# Editing a minibinder against a Tenacibaculum DUF4163 domain-containing protein

Our target was this DUF4163 domain-containing protein, or possibly one domain of it: MNKKIIVTLLLSFFFVLKPFSQEKKIEEMYQKCLYNSLHDKGEKLKRINKEFENYLIKEKILKDSSGSSYKKFLNTLHTSKGKVMKFSFTYPYLDSMHGIENGKPIFFKLDSTCVKEIVLNDDFTKHLEKLESLMPKEKTNDLSLVFKNMDTVFSAEDFELDYYKQKFFILLCAYNELVFFEVEDIIKELKNH

Our starting point was this 63-residue minibinder: MSLERREKIYQIKKENEDTAFDNVVEMMEKVNKTDLSEGEKKMEVFKIIVRAVFTGGFPEIFD

Folding the sequences together gives this model.
């Protein structure tokens, strides 16, 4: 068989298959936008997120760094009604976050230079629909139901992404504050920031 | 959601880039001033936080 003909056929096959795998996920666009807005391009934030994940593994809250481990803990948060939470449990993450951008609230601000590509992405509407799926549909005071809904809505593959891991850490911190403090005190703390 | 609506959302966000955190806190203050029980206030505040965290500060645009 002519080796030149075989190589030509293989190259043609690769060109046909390649175009359909290059779509960027909206989650990666959000996370890249956040990193690019930081002075160190997210180097410290990436380290803080990894260190907190390792802390949760050391404390046996997460089995490992896998998405399945995150989903199991989301379910545990709900089935325990938050009783696995302790007063200082999330303080390693909160303490480390004070060192980023002098403690500025970086999670509630998207850089306008990348917001357009996110909002005009075809997946933006679907992303918002997933967000609304996290909200309890019935009147309830069980905040942990949000974590059950995150387990239902998001896959193990989703929780392989730093975007979803980080969102979980932020929500875990907010949940912990709401378990142990009154809304008025939380608001005062946010305003004195 | 239509492309026209998404374009409007982009323009609103661009014009309000620096106020997103203050708007979230204001929404939480409005909840705190209601007649809701503490448990009900916590749920509404948590919903505000969840929306803000996932949207990067857009939650008031969709209400």
């Amino acid at each position: 068989m002519n080796k030149k003909i075989i190589v030509t056929l293989l190259l043609s096959f690769f060109f046909v298959l390649k175009p359909f795998s290059q779509e960027k996920k909206i989650e990666e666009m959000y996370q890249k936008c956040l990193y690019n807005s930081l002075h160190d391009k997210g180097e410290k934030l990436k380290r803080i997120n990894k260190e907190f994940e390792n802390y949760l593994i050391k404390e046996k809250i997460l089995k490992d760094s896998s998405g399945s481990s995150y989903k199991k803990f989301l379910n545990t948060l709900h089935t325990s009604k938050g009783k696995v939470m302790k007063f200082s449990f999330t303080y390693p993450y909160l303490d480390s976050m004070h060192g980023i951008e002098n403690g500025k609230p970086i999670f509630f601000k998207l850089d306008s230079t990348c917001v357009k590509e996110i909002v005009l992405n075809d997946d933006f509407t679907k992303h918002l629909e997933k967000l609304e799926s996290l909200m309890p549909k019935e009147k309830t005071n069980d905040l942990s139901l949000v974590f059950k809904n995150m387990d239902t809505v998001f896959s193990a593959e989703d929780f392989e992404l730093d975007y979803y891991k980080q969102k979980f850490f932020i929500l875990l911190c907010a949940y912990n504050e709401l378990v142990f403090f009154e809304v008025e005190d939380i608001i005062k703390e946010l305003k004195n920031h | 959601m239509s492309l026209e609506r998404r374009e409007k959302i982009y323009q609103i966000k661009k014009e309000n880039e620096d106020t997103a955190f203050d708007n979230v806190v204001e929404m939480m203050e409005k909840v705190n001033k209601t007649d809701l029980s503490e448990g009900e206030k916590k749920m509404e505040v948590f919903k505000i936080i969840v929306r803000a965290v996932f949207t990067g500060g857009f939650p008031e645009i969709f209400d």

The site was largely helical and hydrophobic. Binder helix 1 ran from target Val119 to Leu190, while helix 2 lay against target Met135, Leu143, Leu171 and Leu178. All structures here were computed, and every verdict on binding was a prediction drawn from a modelled interface, not a measurement.

Each candidate was built on the running best and compared with it, and its edits were kept only if it came out ahead.

## p.Arg6Met and p.Phe54Tyr

This first pair was predicted to be tolerated. On helix 1, methionine kept target Val119 but lost arginine's hydrogen bonds to the target backbone. On helix 2, tyrosine occupied phenylalanine's pocket around target Leu131, Phe154 and Leu171, suggesting room for a hydroxyl.

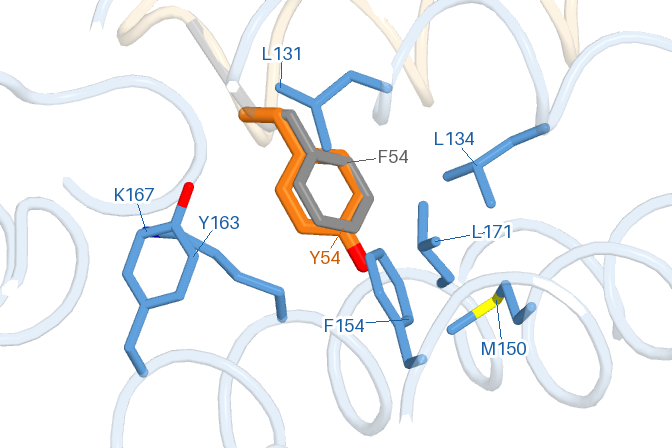
Here is p.Phe54Tyr, old side chain gray and new orange, with target residues including Leu131, Phe154 and Leu171 in blue. Throughout, dashed lines are the polar contacts of just the one model drawn; the text counts only contacts that most of the models share.

## p.Arg6Val and p.Lys13Met

The predicted effect was positive, and this candidate became the running best. Both helix 1 positions shed contacts, leaving Val6 against target Val119 and Met13 against target Val115. Farther along, binder Phe21 and Val24 picked up target Phe107. Uncharged side chains may have suited those nonpolar valines, though neither edit was tested alone.

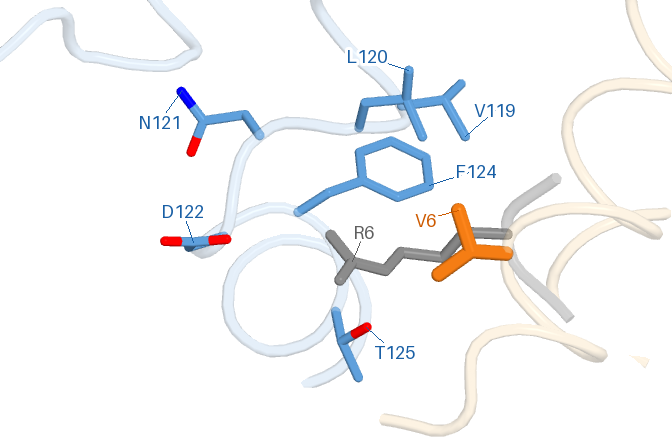
Edit p.Arg6Val appears beside target Val119, Leu120 and Phe124.

## p.Ser2Thr and p.Phe21Tyr

These edits had a neutral predicted effect. Loop position 2 made no lasting target contact either way. On helix 1, Tyr21 gained a hydrogen bond to the backbone of target Leu190 but lost Ile106, perhaps an even trade.

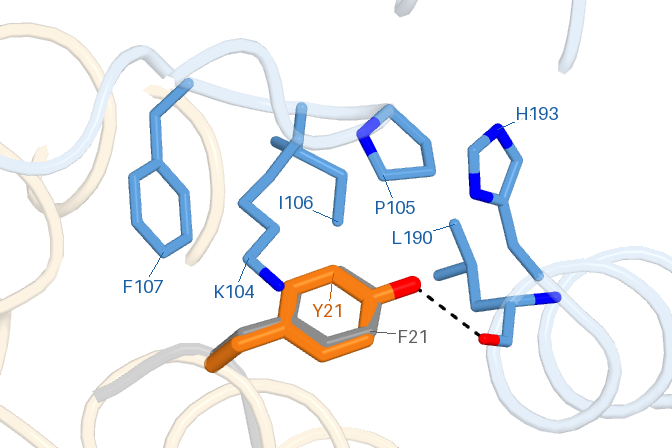
Target Pro105, Ile106 and Leu190 accompany p.Phe21Tyr.

## p.Tyr10Phe and p.Phe46Ile

This pair was predicted to be damaging. Position 10 on helix 1 still touched target Lys116. On helix 2, however, isoleucine lost the ring's contacts with target Phe147, Ala174 and Tyr175, probably leaving that hydrophobic pocket underfilled.

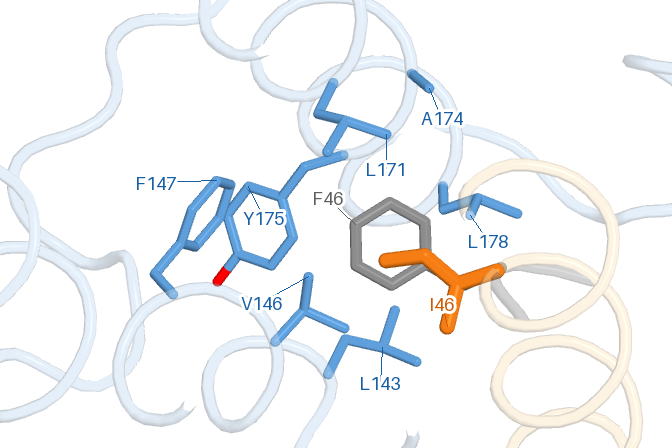
Here is p.Phe46Ile among target Leu143, Phe147 and Tyr175.

## p.Phe21Leu and p.Val53Ile

Here the predicted effect was negative. The smaller Leu21 no longer reached target Lys104, Ile106 or Leu190. On helix 2, Ile53 gained a backbone hydrogen bond to target Lys167 but also lost Ile106. Reduced packing was a plausible cause.

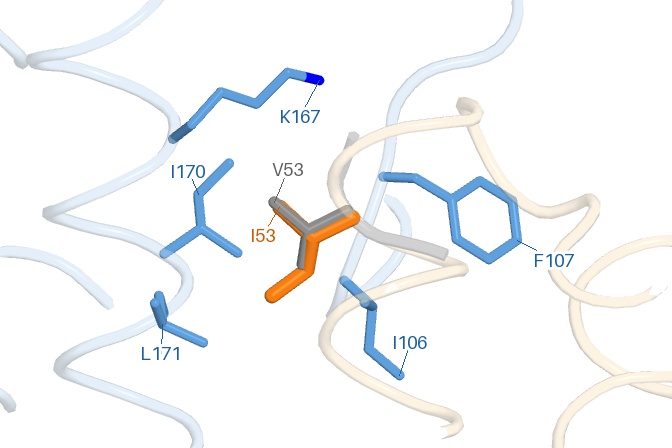
Edit p.Val53Ile appears with target Ile106, Lys167 and Leu171.

## p.Ile61Val and p.Phe62Tyr

Together, these edits in the binder's terminal loop were predicted to be damaging. Both positions kept target Leu128, but Tyr62 lost target Leu131. A shorter side chain and a more polar ring may have covered these leucines less well.

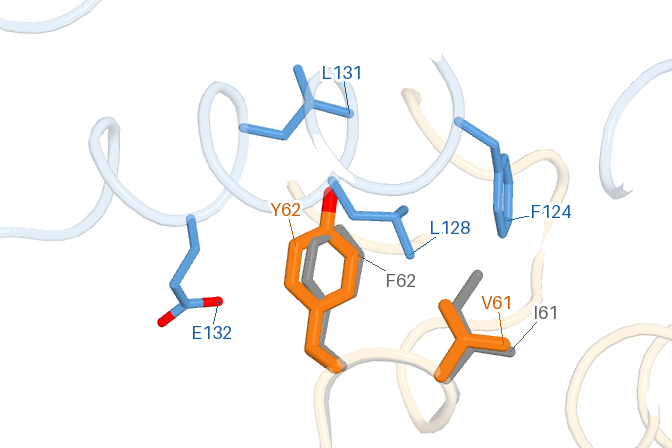
Target Leu128, Leu131 and Glu132 accompany p.Ile61Val and p.Phe62Tyr.

## p.Ile49Met and p.Gly57Val

The prediction for this candidate was negative. Met49 on helix 2 kept target Ala174, while loop position 57 lost its glancing contact with target Phe107. Binder Asp18 also lost its salt bridge to target Lys109. Valine permits fewer backbone shapes than glycine, so it may have strained the loop.

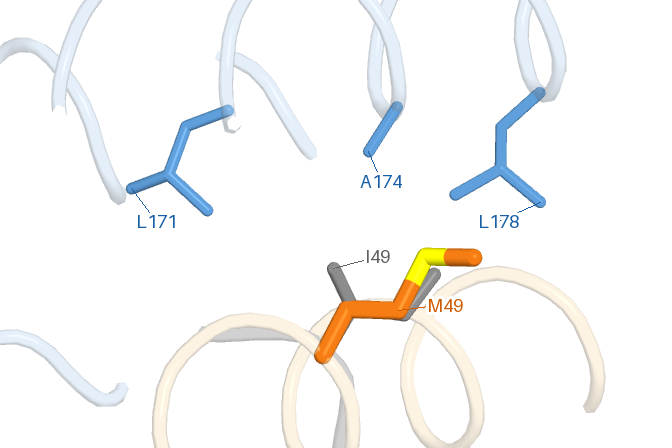
Here is p.Ile49Met near target Leu171, Ala174 and Leu178.

## p.Met43Trp and p.Val53Trp

Two tryptophans on helix 2 were predicted to be damaging. Trp43 reached target Met135 and Lys139, and Trp53 reached target Phe107 and Phe108. Yet binder Ile9 lost target Val119, and the Asp18 salt bridge disappeared, hinting that the bulk displaced helix 1.

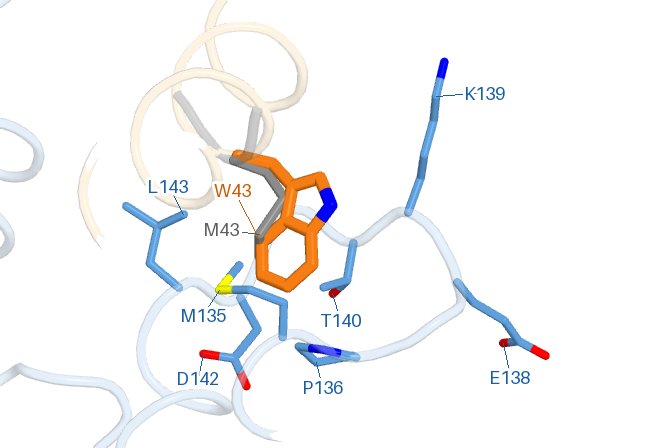
Edit p.Met43Trp appears beside target Met135, Pro136 and Lys139.

## p.Phe21Tyr and p.Lys42Met

This combination left the prediction essentially unchanged. Tyr21 again bonded to the backbone of target Leu190. On helix 2, Met42 gave up lysine's hydrogen bonds to the backbone of target Leu178 and Phe181, but kept Leu143 and added Val183, which may have compensated.

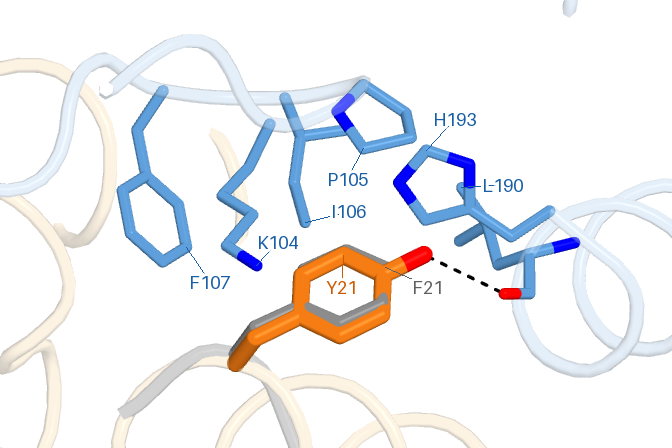
Target Lys104, Phe107 and Leu190 accompany p.Phe21Tyr.

## p.Glu17Gln and p.Phe21Tyr

These helix 1 edits were predicted to be advantageous, and both entered the running best. Glu17 had hydrogen-bonded to target Ser112 but sat near the like-charged Asp111. Neutral glutamine bonded instead to the backbone of target Leu110, while Tyr21 made its familiar bond to target Leu190. Since earlier tyrosine 21 candidates had brought no gain, relief of charge repulsion was a likely contributor, although glutamine was never tried alone.

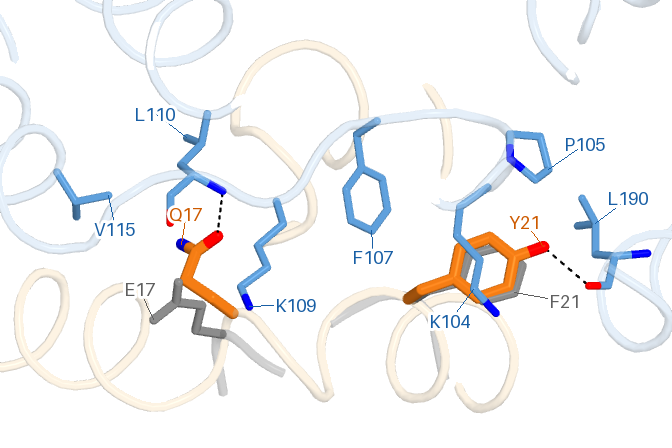
Here are p.Glu17Gln and p.Phe21Tyr with target Phe107, Leu110 and Leu190.

## p.Asn32Ser and p.Glu40Gln

The predicted effect was neutral. On helix 1, Ser32 only grazed target Val183 and Ile187, where asparagine had packed. On helix 2, Gln40 lost the salt bridge to target Lys139. Apparently these contacts were dispensable.

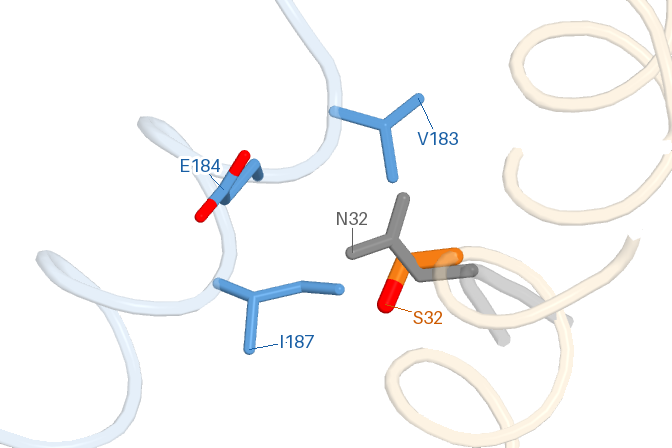
Edit p.Asn32Ser appears with target Val183, Glu184 and Ile187.

## p.Phe46Arg and p.Arg51Met

This helix 2 pair was predicted to be severely damaging. Arg46 brought a charge into a hydrophobic pocket and lost target Val146 and Ala174. Met51 kept target Met135 but forfeited the salt bridge to Glu132. Burying a charge is generally costly, though either edit could have contributed.

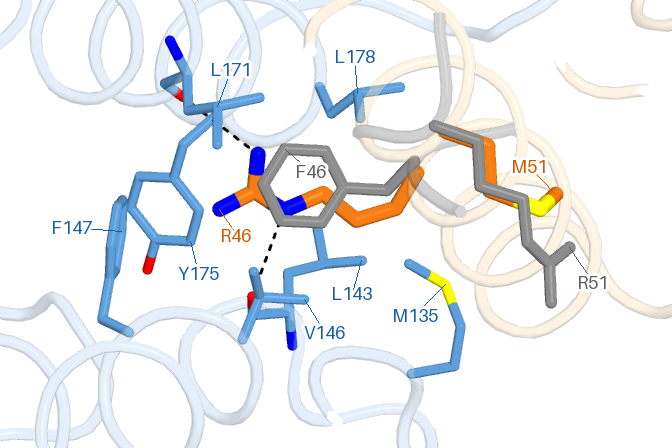
Target Met135, Leu143 and Tyr175 accompany p.Phe46Arg and p.Arg51Met.

## p.Gln17Leu and p.Ile49Met

These edits were predicted to be tolerated. Leu17 exchanged a hydrogen bond for added packing against target Ser112 and Val115, consistent with this position chiefly benefiting from having no negative charge. Position 49 switched from target Ala174 to Ile106. That tolerance of methionine cast suspicion on Val57 in the earlier pairing.

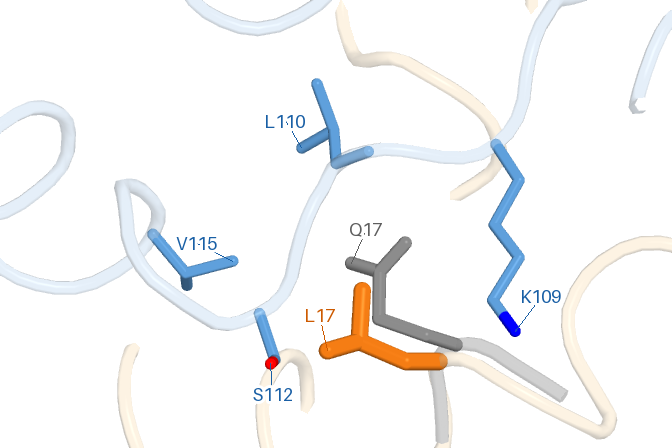
Here is p.Gln17Leu beside target Leu110, Ser112 and Val115.

## p.Val24Ala and p.Lys42Leu

This candidate's predicted effect was negative. Ala24 on helix 1 still touched target Phe107. Leu42 lost lysine's hydrogen bonds, as methionine had, but also lost target Leu143. Reach may therefore have mattered at position 42, though the smaller alanine could have shared the blame.

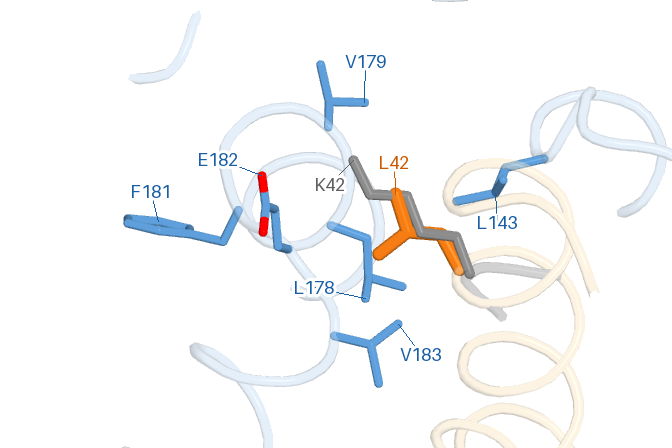
Edit p.Lys42Leu appears among target Leu143, Leu178 and Phe181.

## p.Thr55Leu and p.Gly56Leu

Where helix 2 gave way to the loop, two leucines had a strongly negative predicted effect. Both merely brushed the target. The backbone hydrogen bonds from binder Gly56 to target Tyr30 and from binder Phe54 to target Tyr163 vanished, suggesting a distorted turn.

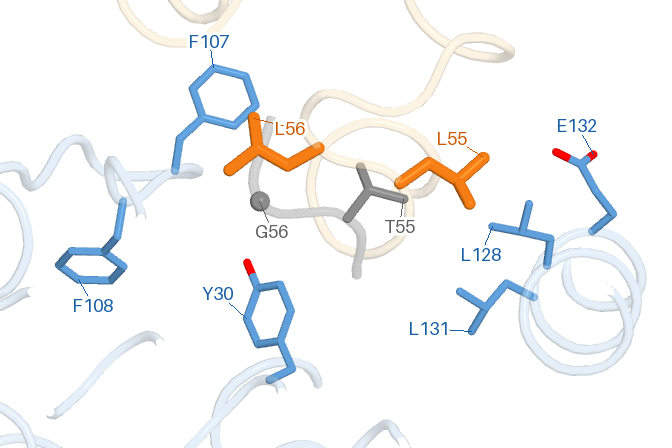
Target Tyr30, Phe107 and Leu128 accompany p.Thr55Leu and p.Gly56Leu.

## p.Tyr10Phe and p.Lys47Thr

Little changed in the prediction with this pair. Phe10 retained target Val115, Lys116 and Val119, so the hydroxyl seemed unnecessary. On helix 2, Thr47 rested against target Met135 as lysine had.

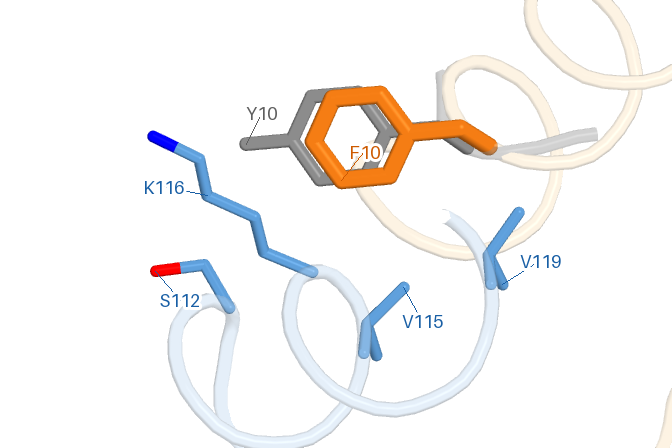
Here is p.Tyr10Phe against target Val115, Lys116 and Val119.

## The final design and what the target favored

The overall best carried p.Arg6Val, p.Lys13Met, p.Glu17Gln and p.Phe21Tyr. It was predicted to bind better than the start, with a confidently modelled interface.

Its sequence was: MSLERVEKIYQIMKENQDTAYDNVVEMMEKVNKTDLSEGEKKMEVFKIIVRAVFTGGFPEIFD

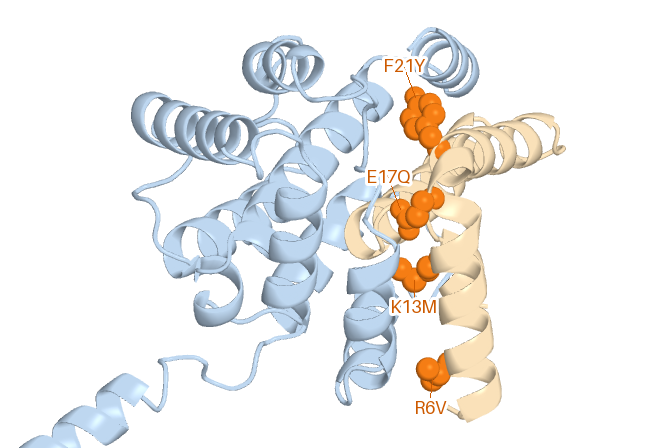
The whole final complex shows the target in pale blue, the binder in pale orange and the changed side chains as orange spheres.

So what did this target want? On binder helix 2, the predictions favored an aromatic core: phenylalanine at 46, against target Leu143 and Tyr175, and phenylalanine or tyrosine at 54, against target Phe154 and Leu171. Around it, they favored a long, unbranched lysine or methionine at 42 and a compact valine at 53.

On helix 1, they favored nonpolar residues at 6 and 13, an uncharged residue at 17 and an aromatic ring at 21. In the terminal loop, they favored keeping Gly56, Gly57, Ile61 and Phe62.

Because the edits came in pairs, these preferences remained inferences. With that caution, the predictions argued against shrinking or charging position 46, crowding 43 and 53 with tryptophans, or replacing the loop glycines with branched side chains.